# Editing a minibinder against the RbcX protein

The target was the chaperonin-like RbcX protein from Streptophyta, possibly a single domain of it. The site was mostly helical, with a patch of phenylalanines and leucines flanked by lysines and an exposed loop. All structures and binding outcomes here were computed, not measured.

Target sequence: MFVPGFGEKSPEAKAADSLHNFFTFTALKIVLSQLQSYNPDAYKDLMEFAQKSPLKDGDEFVHQLMRVSPQHKTLAMRILEVRSAYASEDFEWDNVQKLSKKRMEESNTKVLREFLQQSSGMS

Starting minibinder, 91 residues: MTEEELFDLAIKVVKDGNEEEFFKAILKTDSPDATDKLYEFLFIALQVRQSKFLNDDTITEEDIRRRLEEIKDLYDSDFDSYEKFAEKLNQ

Each step applied a group of edits to the working design, the best binder so far, and was compared with it.

## Helix 2 and the target's Leu55 loop

Step 1 changed glutamate 20 to alanine and leucine 89 to phenylalanine. Think of the pair as a downgrade to predicted binding. Glu20, in binder helix 2, had packed against target Leu55 and Lys56 and formed a salt bridge with the lysine, while Leu89 had no steady contact. Alanine lacks both charge and reach, which may be why no reliable pose emerged.

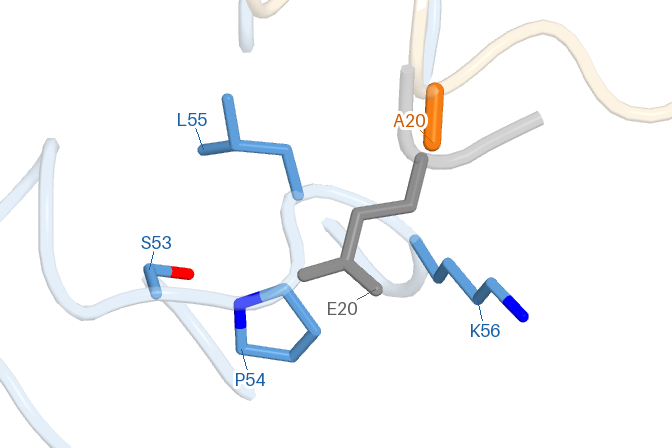
Glutamate 20 to alanine near target Leu55 and Lys56, with the old side chain gray, the new one orange and target residues blue. In every panel, a dashed line is a polar contact in that particular model; the text counts only contacts that most of the models share.

Step 2 changed glutamate 20 to tryptophan and leucine 89 to glutamate. Predicted binding was far worse than that of the working design. The complex could not be placed with confidence. A bulky, neutral ring cannot replace the salt bridge to target Lys56, though the helix 5 edit may also have contributed.

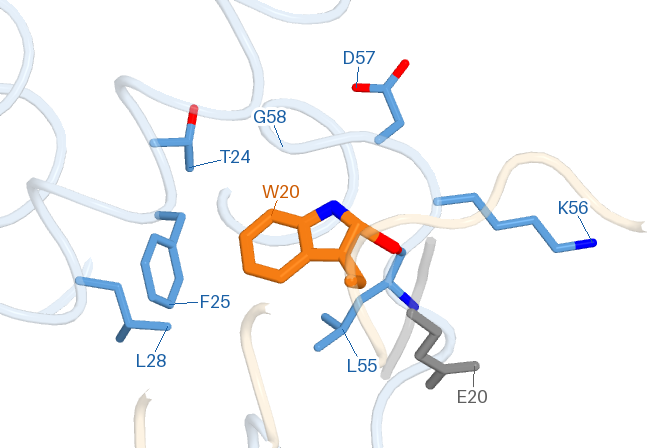
Glutamate 20 to tryptophan near target Phe25, Leu55 and Lys56.

Step 3 changed glutamate 19 to arginine, glutamate 20 to arginine and leucine 74 to threonine. These edits were expected to lower affinity sharply. Binder Glu19 had hydrogen-bonded to target Ser18, and Leu74 had only grazed target Ser107. The pose became uncertain, plausibly because two positive charges now faced a surface bearing target Lys14 and Lys56.

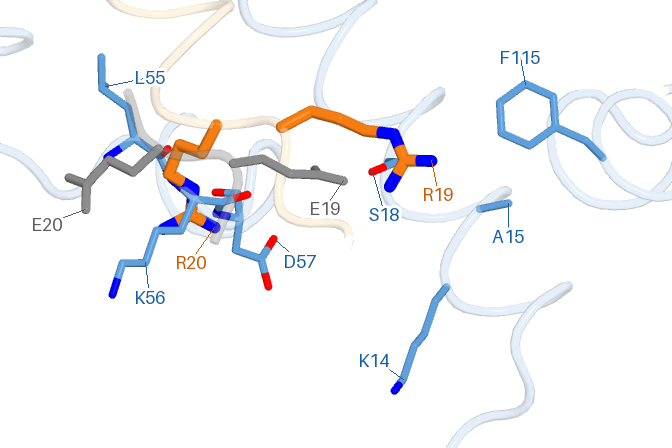
Glutamates 19 and 20 to arginine, overlaid on the earlier pose, near target Lys14, Ser18 and Lys56.

## Where helices 2 and 3 meet the target

Step 4 changed glutamate 20 to glutamine, leucine 27 to methionine and tyrosine 39 to phenylalanine: likely a much poorer binder. Leu27 had rested on target Leu28, Lys29 and Leu55, and Tyr39, in helix 3, on target Leu19 and Phe22. Although each edit was conservative, no dependable pose remained. Position 20 had again lost its charge, but the three effects could not be separated.

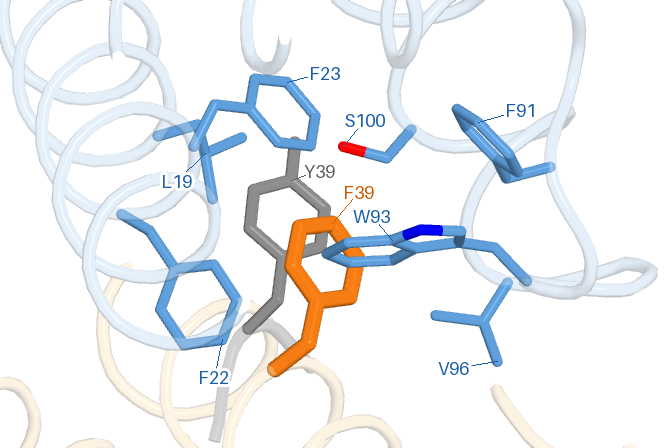
Tyrosine 39 to phenylalanine near target Leu19, Phe22 and Phe91.

Step 5 changed lysine 24 to arginine, phenylalanine 43 to leucine and glutamine 47 to glutamate. This binder was predicted to bind far more avidly, and it became the working design. Arg24 kept the lysine's packing on target Leu55 and added hydrogen bonds to the backbone of target Ala50 and Ser53, a job suited to its broad guanidinium group. Leu43 reached target Leu19, whereas Phe43 had made no steady contact; position 47 still made none. The pose shifted, bringing binder Phe22 against target Phe22. The gain belonged to the three edits jointly.

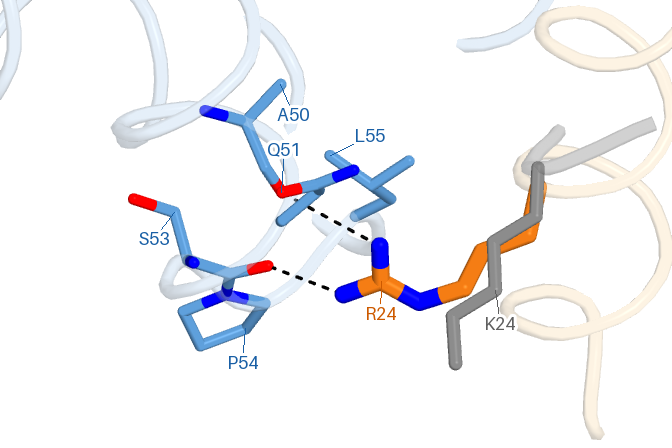
Lysine 24 to arginine near target Ala50, Ser53 and Leu55.

Step 6 changed leucine 27 to glutamate and tyrosine 82 to lysine. The predicted outcome was a large loss of affinity. Binder Tyr82 had no steady contact by then, but Leu27 had lain against target Leu28, Lys29 and Leu55. Placing a charge among those leucines was probably costly despite the nearby lysine, and the pose was unresolved.

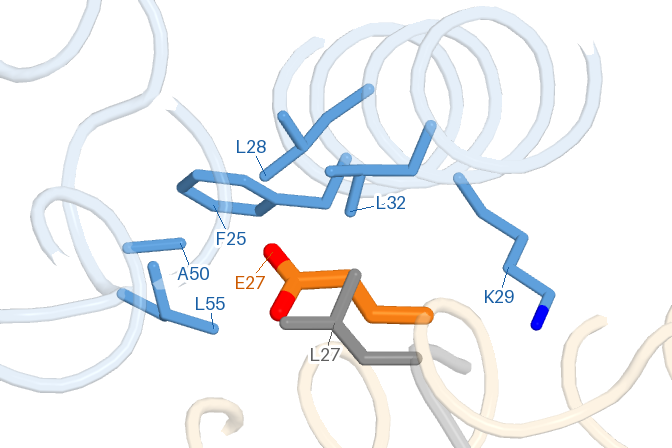
Leucine 27 to glutamate, overlaid on the earlier pose, near target Leu28, Lys29 and Leu55.

## Along helix 3

Step 7 changed leucine 38 to lysine, glutamine 50 to glutamate and serine 81 to isoleucine. Think of these as a major downgrade to predicted binding. Glu50 kept its contact with target Pro11 and added Lys14, while position 81 stayed off the target. Lys38, however, gave up the leucine's packing on target Phe22, and binder Phe22 also left that ring as the pose shifted. Thinner hydrophobic cover there may have outweighed the new contacts.

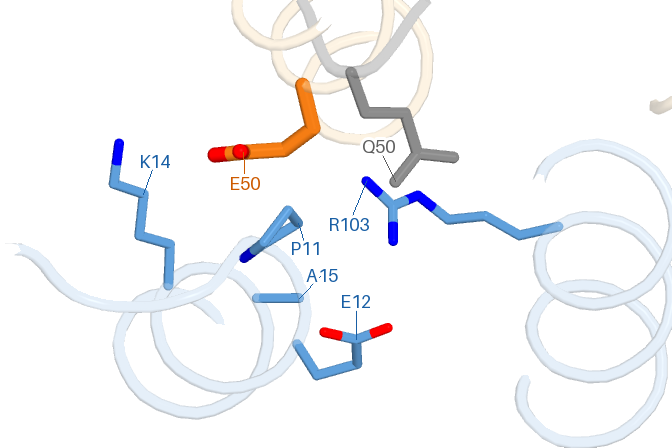
Glutamine 50 to glutamate near target Pro11 and Lys14.

Step 8 changed leucine 46 to isoleucine, aspartate 57 to methionine and tyrosine 82 to asparagine. Modelled binding fell far below that of the working design. Ile46, which branches closer to the backbone, kept target Ala15 and Ser18 but lost Leu19. The other edits made little or no contact. In the shifted pose, binder Ile26 left target Phe25 and Thr26, and a new salt bridge from binder Glu47 to target Arg103 apparently did not compensate.

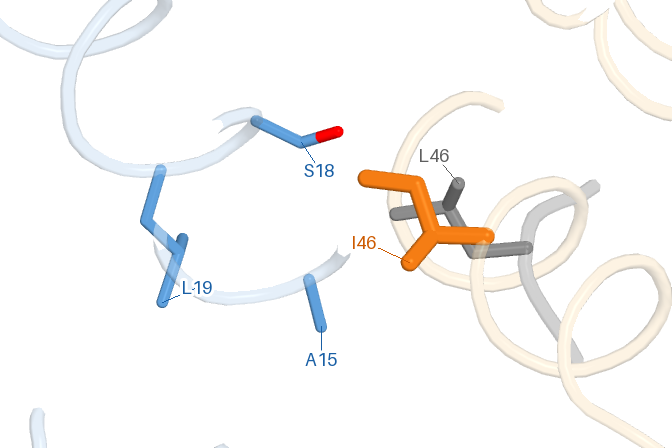
Leucine 46 to isoleucine near target Ala15, Ser18 and Leu19.

## The target's aromatic patch and neighbouring loop

Step 9 changed glutamate 19 to aspartate, phenylalanine 23 to leucine and glutamate 83 to lysine. The edits were expected to reduce affinity greatly. Binder Phe23 had spanned target Asn21, Phe22, Phe25 and Leu55, while Glu83 had no steady contact. No trustworthy pose resulted. Leucine may have been too small for that patch, and aspartate too short to keep the hydrogen bond to target Ser18.

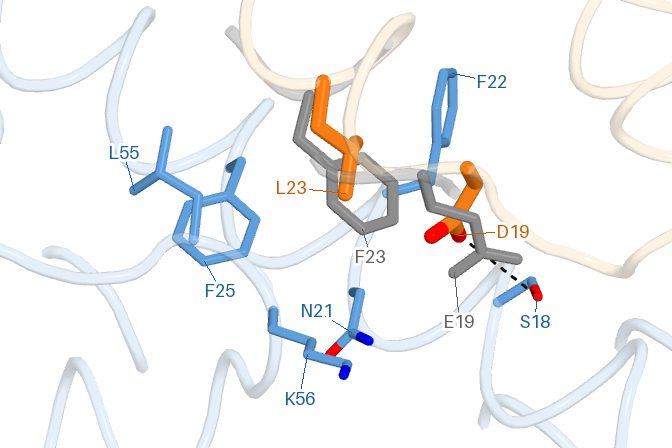
Phenylalanine 23 to leucine and glutamate 19 to aspartate near target Ser18, Phe22 and Phe25.

Step 10 changed isoleucine 26 to phenylalanine and aspartate 80 to glutamate: likely a far poorer binder. Ile26 had fitted among target Phe22, Phe25, Thr26 and Lys29, whereas loop residue Asp80 had no stable partner. The ring may have been the wrong shape for this spot, and the binder found no convincing placement.

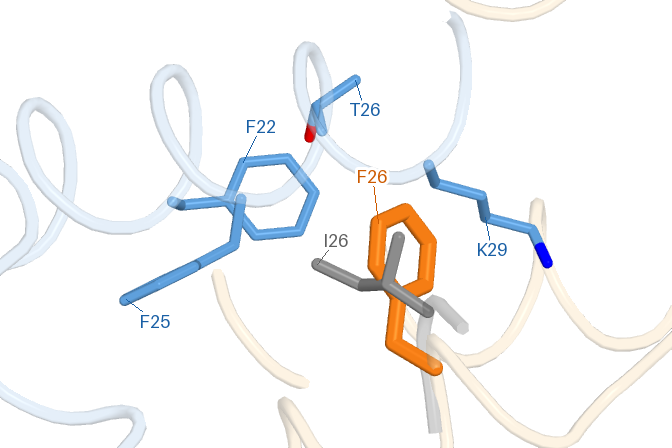
Isoleucine 26 to phenylalanine near target Phe22, Phe25, Thr26 and Lys29.

Step 11 changed arginine 24 to phenylalanine and glutamate 83 to methionine. This binder was predicted to bind much less avidly. A phenyl ring cannot donate the hydrogen bonds that Arg24 had made to the backbone of target Ala50 and Ser53. Since position 83 had been off the interface, that was the likelier reason the pose became uncertain.

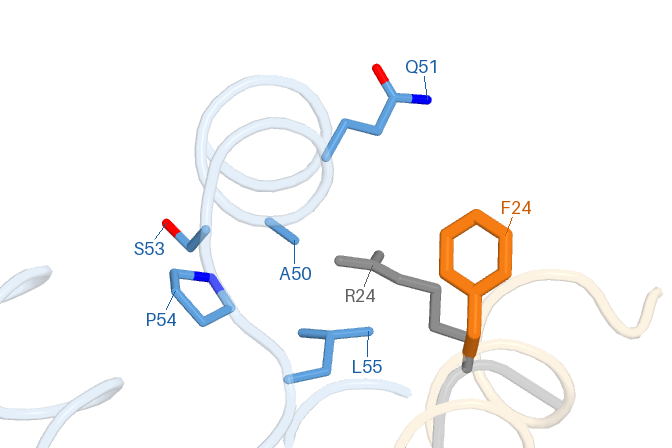
Arginine 24 to phenylalanine near target Ala50, Ser53 and Leu55.

Step 12 changed isoleucine 26 to leucine and arginine 49 to lysine. The predicted outcome was a loss of affinity. Leu26 kept target Phe22, Phe25 and Thr26 but lost Lys29, and neither residue at position 49 made steady contact. The shifted pose also broke binder Leu27's backbone hydrogen bond to target Lys29 and took binder Leu38 off target Phe22. With step 10, this suggested that isoleucine's shape mattered beyond its hydrophobicity.

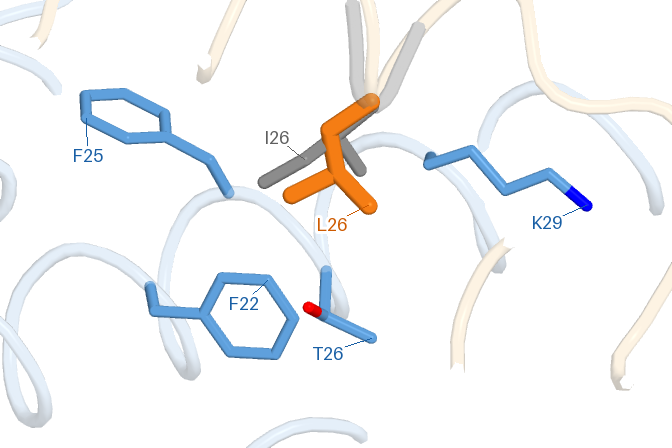
Isoleucine 26 to leucine near target Phe22, Phe25, Thr26 and Lys29.

Step 13 changed arginine 24 to leucine and aspartate 36 to serine. Think of the pair as a steep downgrade to computed binding. Leu24 still packed on target Leu55, but the backbone hydrogen bonds were gone and the pose moved. Ser36 gave up only a faint touch on target Tyr86. As in step 11, a hydrophobic side chain seemed insufficient at position 24.

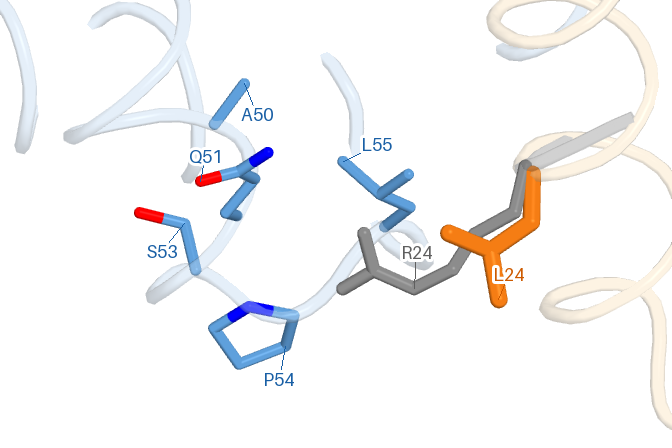
Arginine 24 to leucine near target Ala50, Ser53 and Leu55.

Step 14 changed glutamate 20 to aspartate and leucine 46 to phenylalanine. Predicted binding was much worse than the working design's, with no reliable pose. Glu20 had been hydrogen-bonding to the backbone of target Leu55, and aspartate kept the charge with less reach. Phe46 may also have crowded target Ala15, Ser18 and Leu19, so either edit could have been responsible.

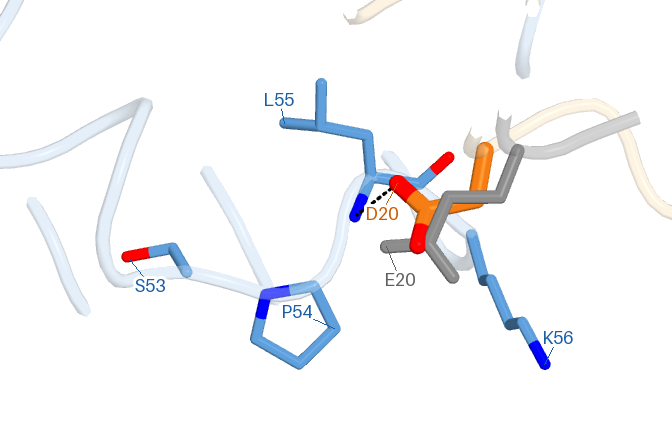
Glutamate 20 to aspartate near target Leu55 and Lys56.

Step 15 changed phenylalanine 23 to tyrosine and tyrosine 39 to glutamine. The pair was expected to raise affinity and was carried into the working design. Tyr23 left target Asn21 but still covered Phe22, Phe25 and Leu55, and it added a hydrogen bond to the backbone of target Phe22. Gln39 stayed on that phenylalanine, lost target Leu19 and Phe23, and traded a hydrogen bond with target Gln97 for one with Thr26. Polar contacts beside the aromatic patch may have helped, though the binder also adopted a different pose.

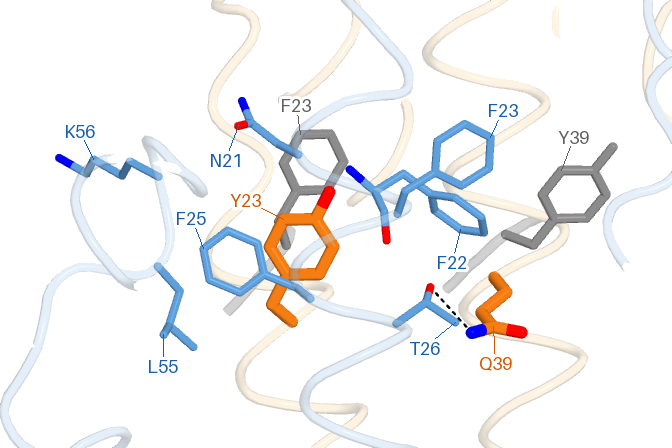
Phenylalanine 23 to tyrosine and tyrosine 39 to glutamine near target Phe22, Phe25 and Thr26.

## Around the helix 2 and helix 3 contacts

Step 16 changed leucine 27 to isoleucine and aspartate 56 to glycine: likely a poorer binder. Ile27 kept target Leu28 and exchanged Lys29 for Leu32 and Met47, while binder loop position 56 stayed clear of the target. The contacts did not clearly explain the drop.

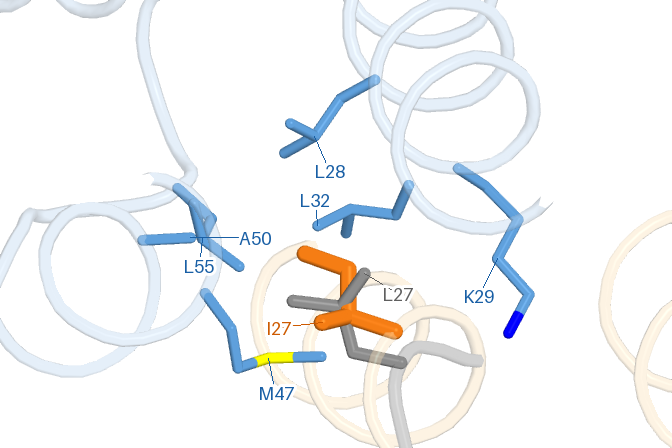
Leucine 27 to isoleucine near target Leu28, Lys29, Leu32 and Met47.

Step 17 changed glutamate 20 to isoleucine, leucine 42 to methionine and phenylalanine 79 to glutamate. This binder was predicted to bind far less avidly. Leu42 had packed on target Phe22, and loop residue Phe79 on target Asn95 and Leu99. Isoleucine could not supply Glu20's side-chain hydrogen bonding, and Glu79 put charge in place of a hydrophobic contact. Either might explain why no credible pose was found.

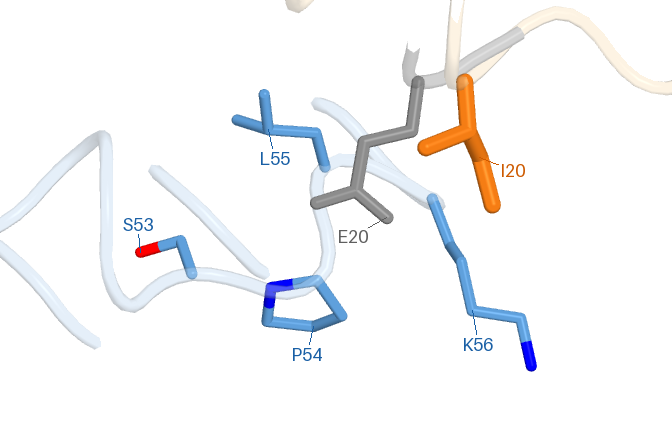
Glutamate 20 to isoleucine near target Leu55 and Lys56.

Step 18 changed leucine 27 to isoleucine and leucine 42 to phenylalanine. The predicted outcome was reduced affinity. Ile27 again reached target Leu32 and Met47, now with a backbone hydrogen bond to Lys29, and Phe42 stayed on target Phe22. The pose shifted and gained some packing, but binder Tyr23, Ile26 and Gln39 lost their hydrogen bonds to target Phe22, Lys29 and Thr26, respectively, which may have cost more.

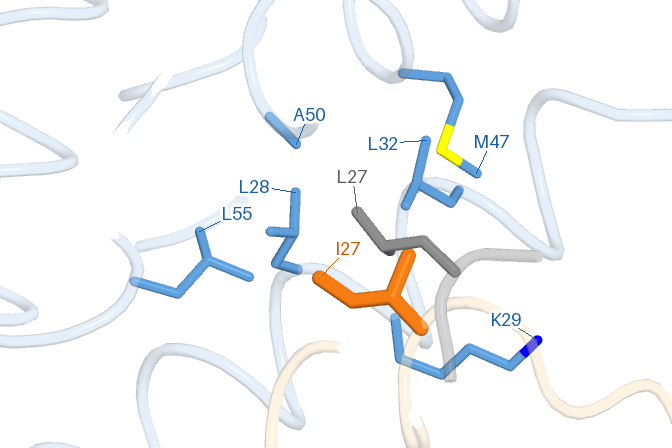
Leucine 27 to isoleucine near target Leu28, Lys29, Leu32 and Met47.

Step 19 changed tyrosine 23 to phenylalanine and phenylalanine 53 to leucine. Think of the pair as a downgrade to predicted binding. Phe23 regained target Asn21 but lost the hydrogen bond to target Phe22, and Leu53 newly touched target Pro11 and Lys14. Binder Glu47 exchanged its salt bridge with target Arg103 for a hydrogen bond to Ser100. The result fitted a useful role for the tyrosine hydroxyl without isolating it.

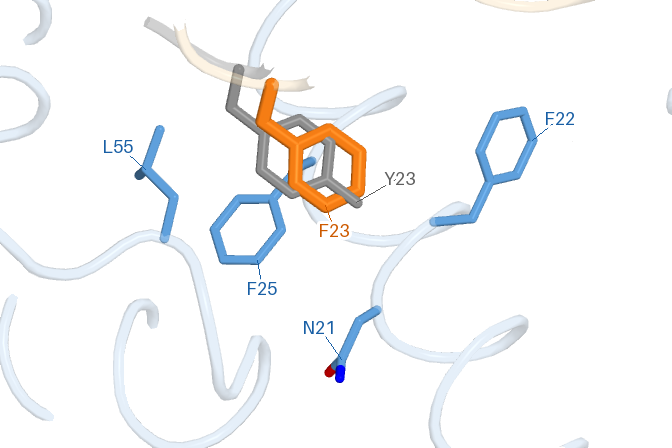
Tyrosine 23 to phenylalanine near target Asn21, Phe22, Phe25 and Leu55.

## What this target wants from a binder

The best design came from step 15 and combined Tyr23, Arg24, Gln39, Leu43 and Glu47. It had a confidently modelled interface and was predicted to bind far better than the start.

Final sequence: MTEEELFDLAIKVVKDGNEEEFYRAILKTDSPDATDKLQEFLLIALEVRQSKFLNDDTITEEDIRRRLEEIKDLYDSDFDSYEKFAEKLNQ

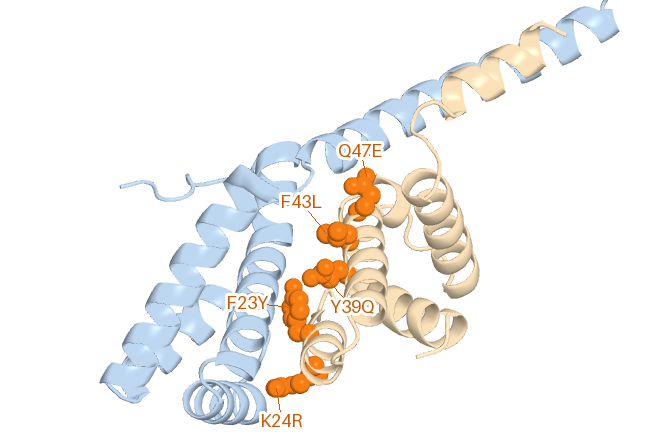
The final complex, with the target pale blue, the binder pale orange and side chains that differ from the start as orange spheres.

The predictions favored a binder that combined hydrophobic packing with hydrogen bonds to the target's backbone. On helix 2, that meant a long acid at position 20 and arginine at 24 to hold the target's Leu55 loop, tyrosine at 23 over target Phe22 and Phe25, and isoleucine at 26 and leucine at 27 beside target Lys29. On helix 3, Gln39 bonded to target Thr26, leucines 42 and 43 covered target Phe22, and Glu47 paired with target Arg103. Binder Tyr75 and Phe79 added packing on target Leu99.

Because edits came in groups, individual preferences remained inferences. The predictions argued against replacing binder Glu20, putting hydrophobic residues at 24, charging positions 27 or 38, and reshaping the side chains at 26, 27, 42 or 46, even conservatively.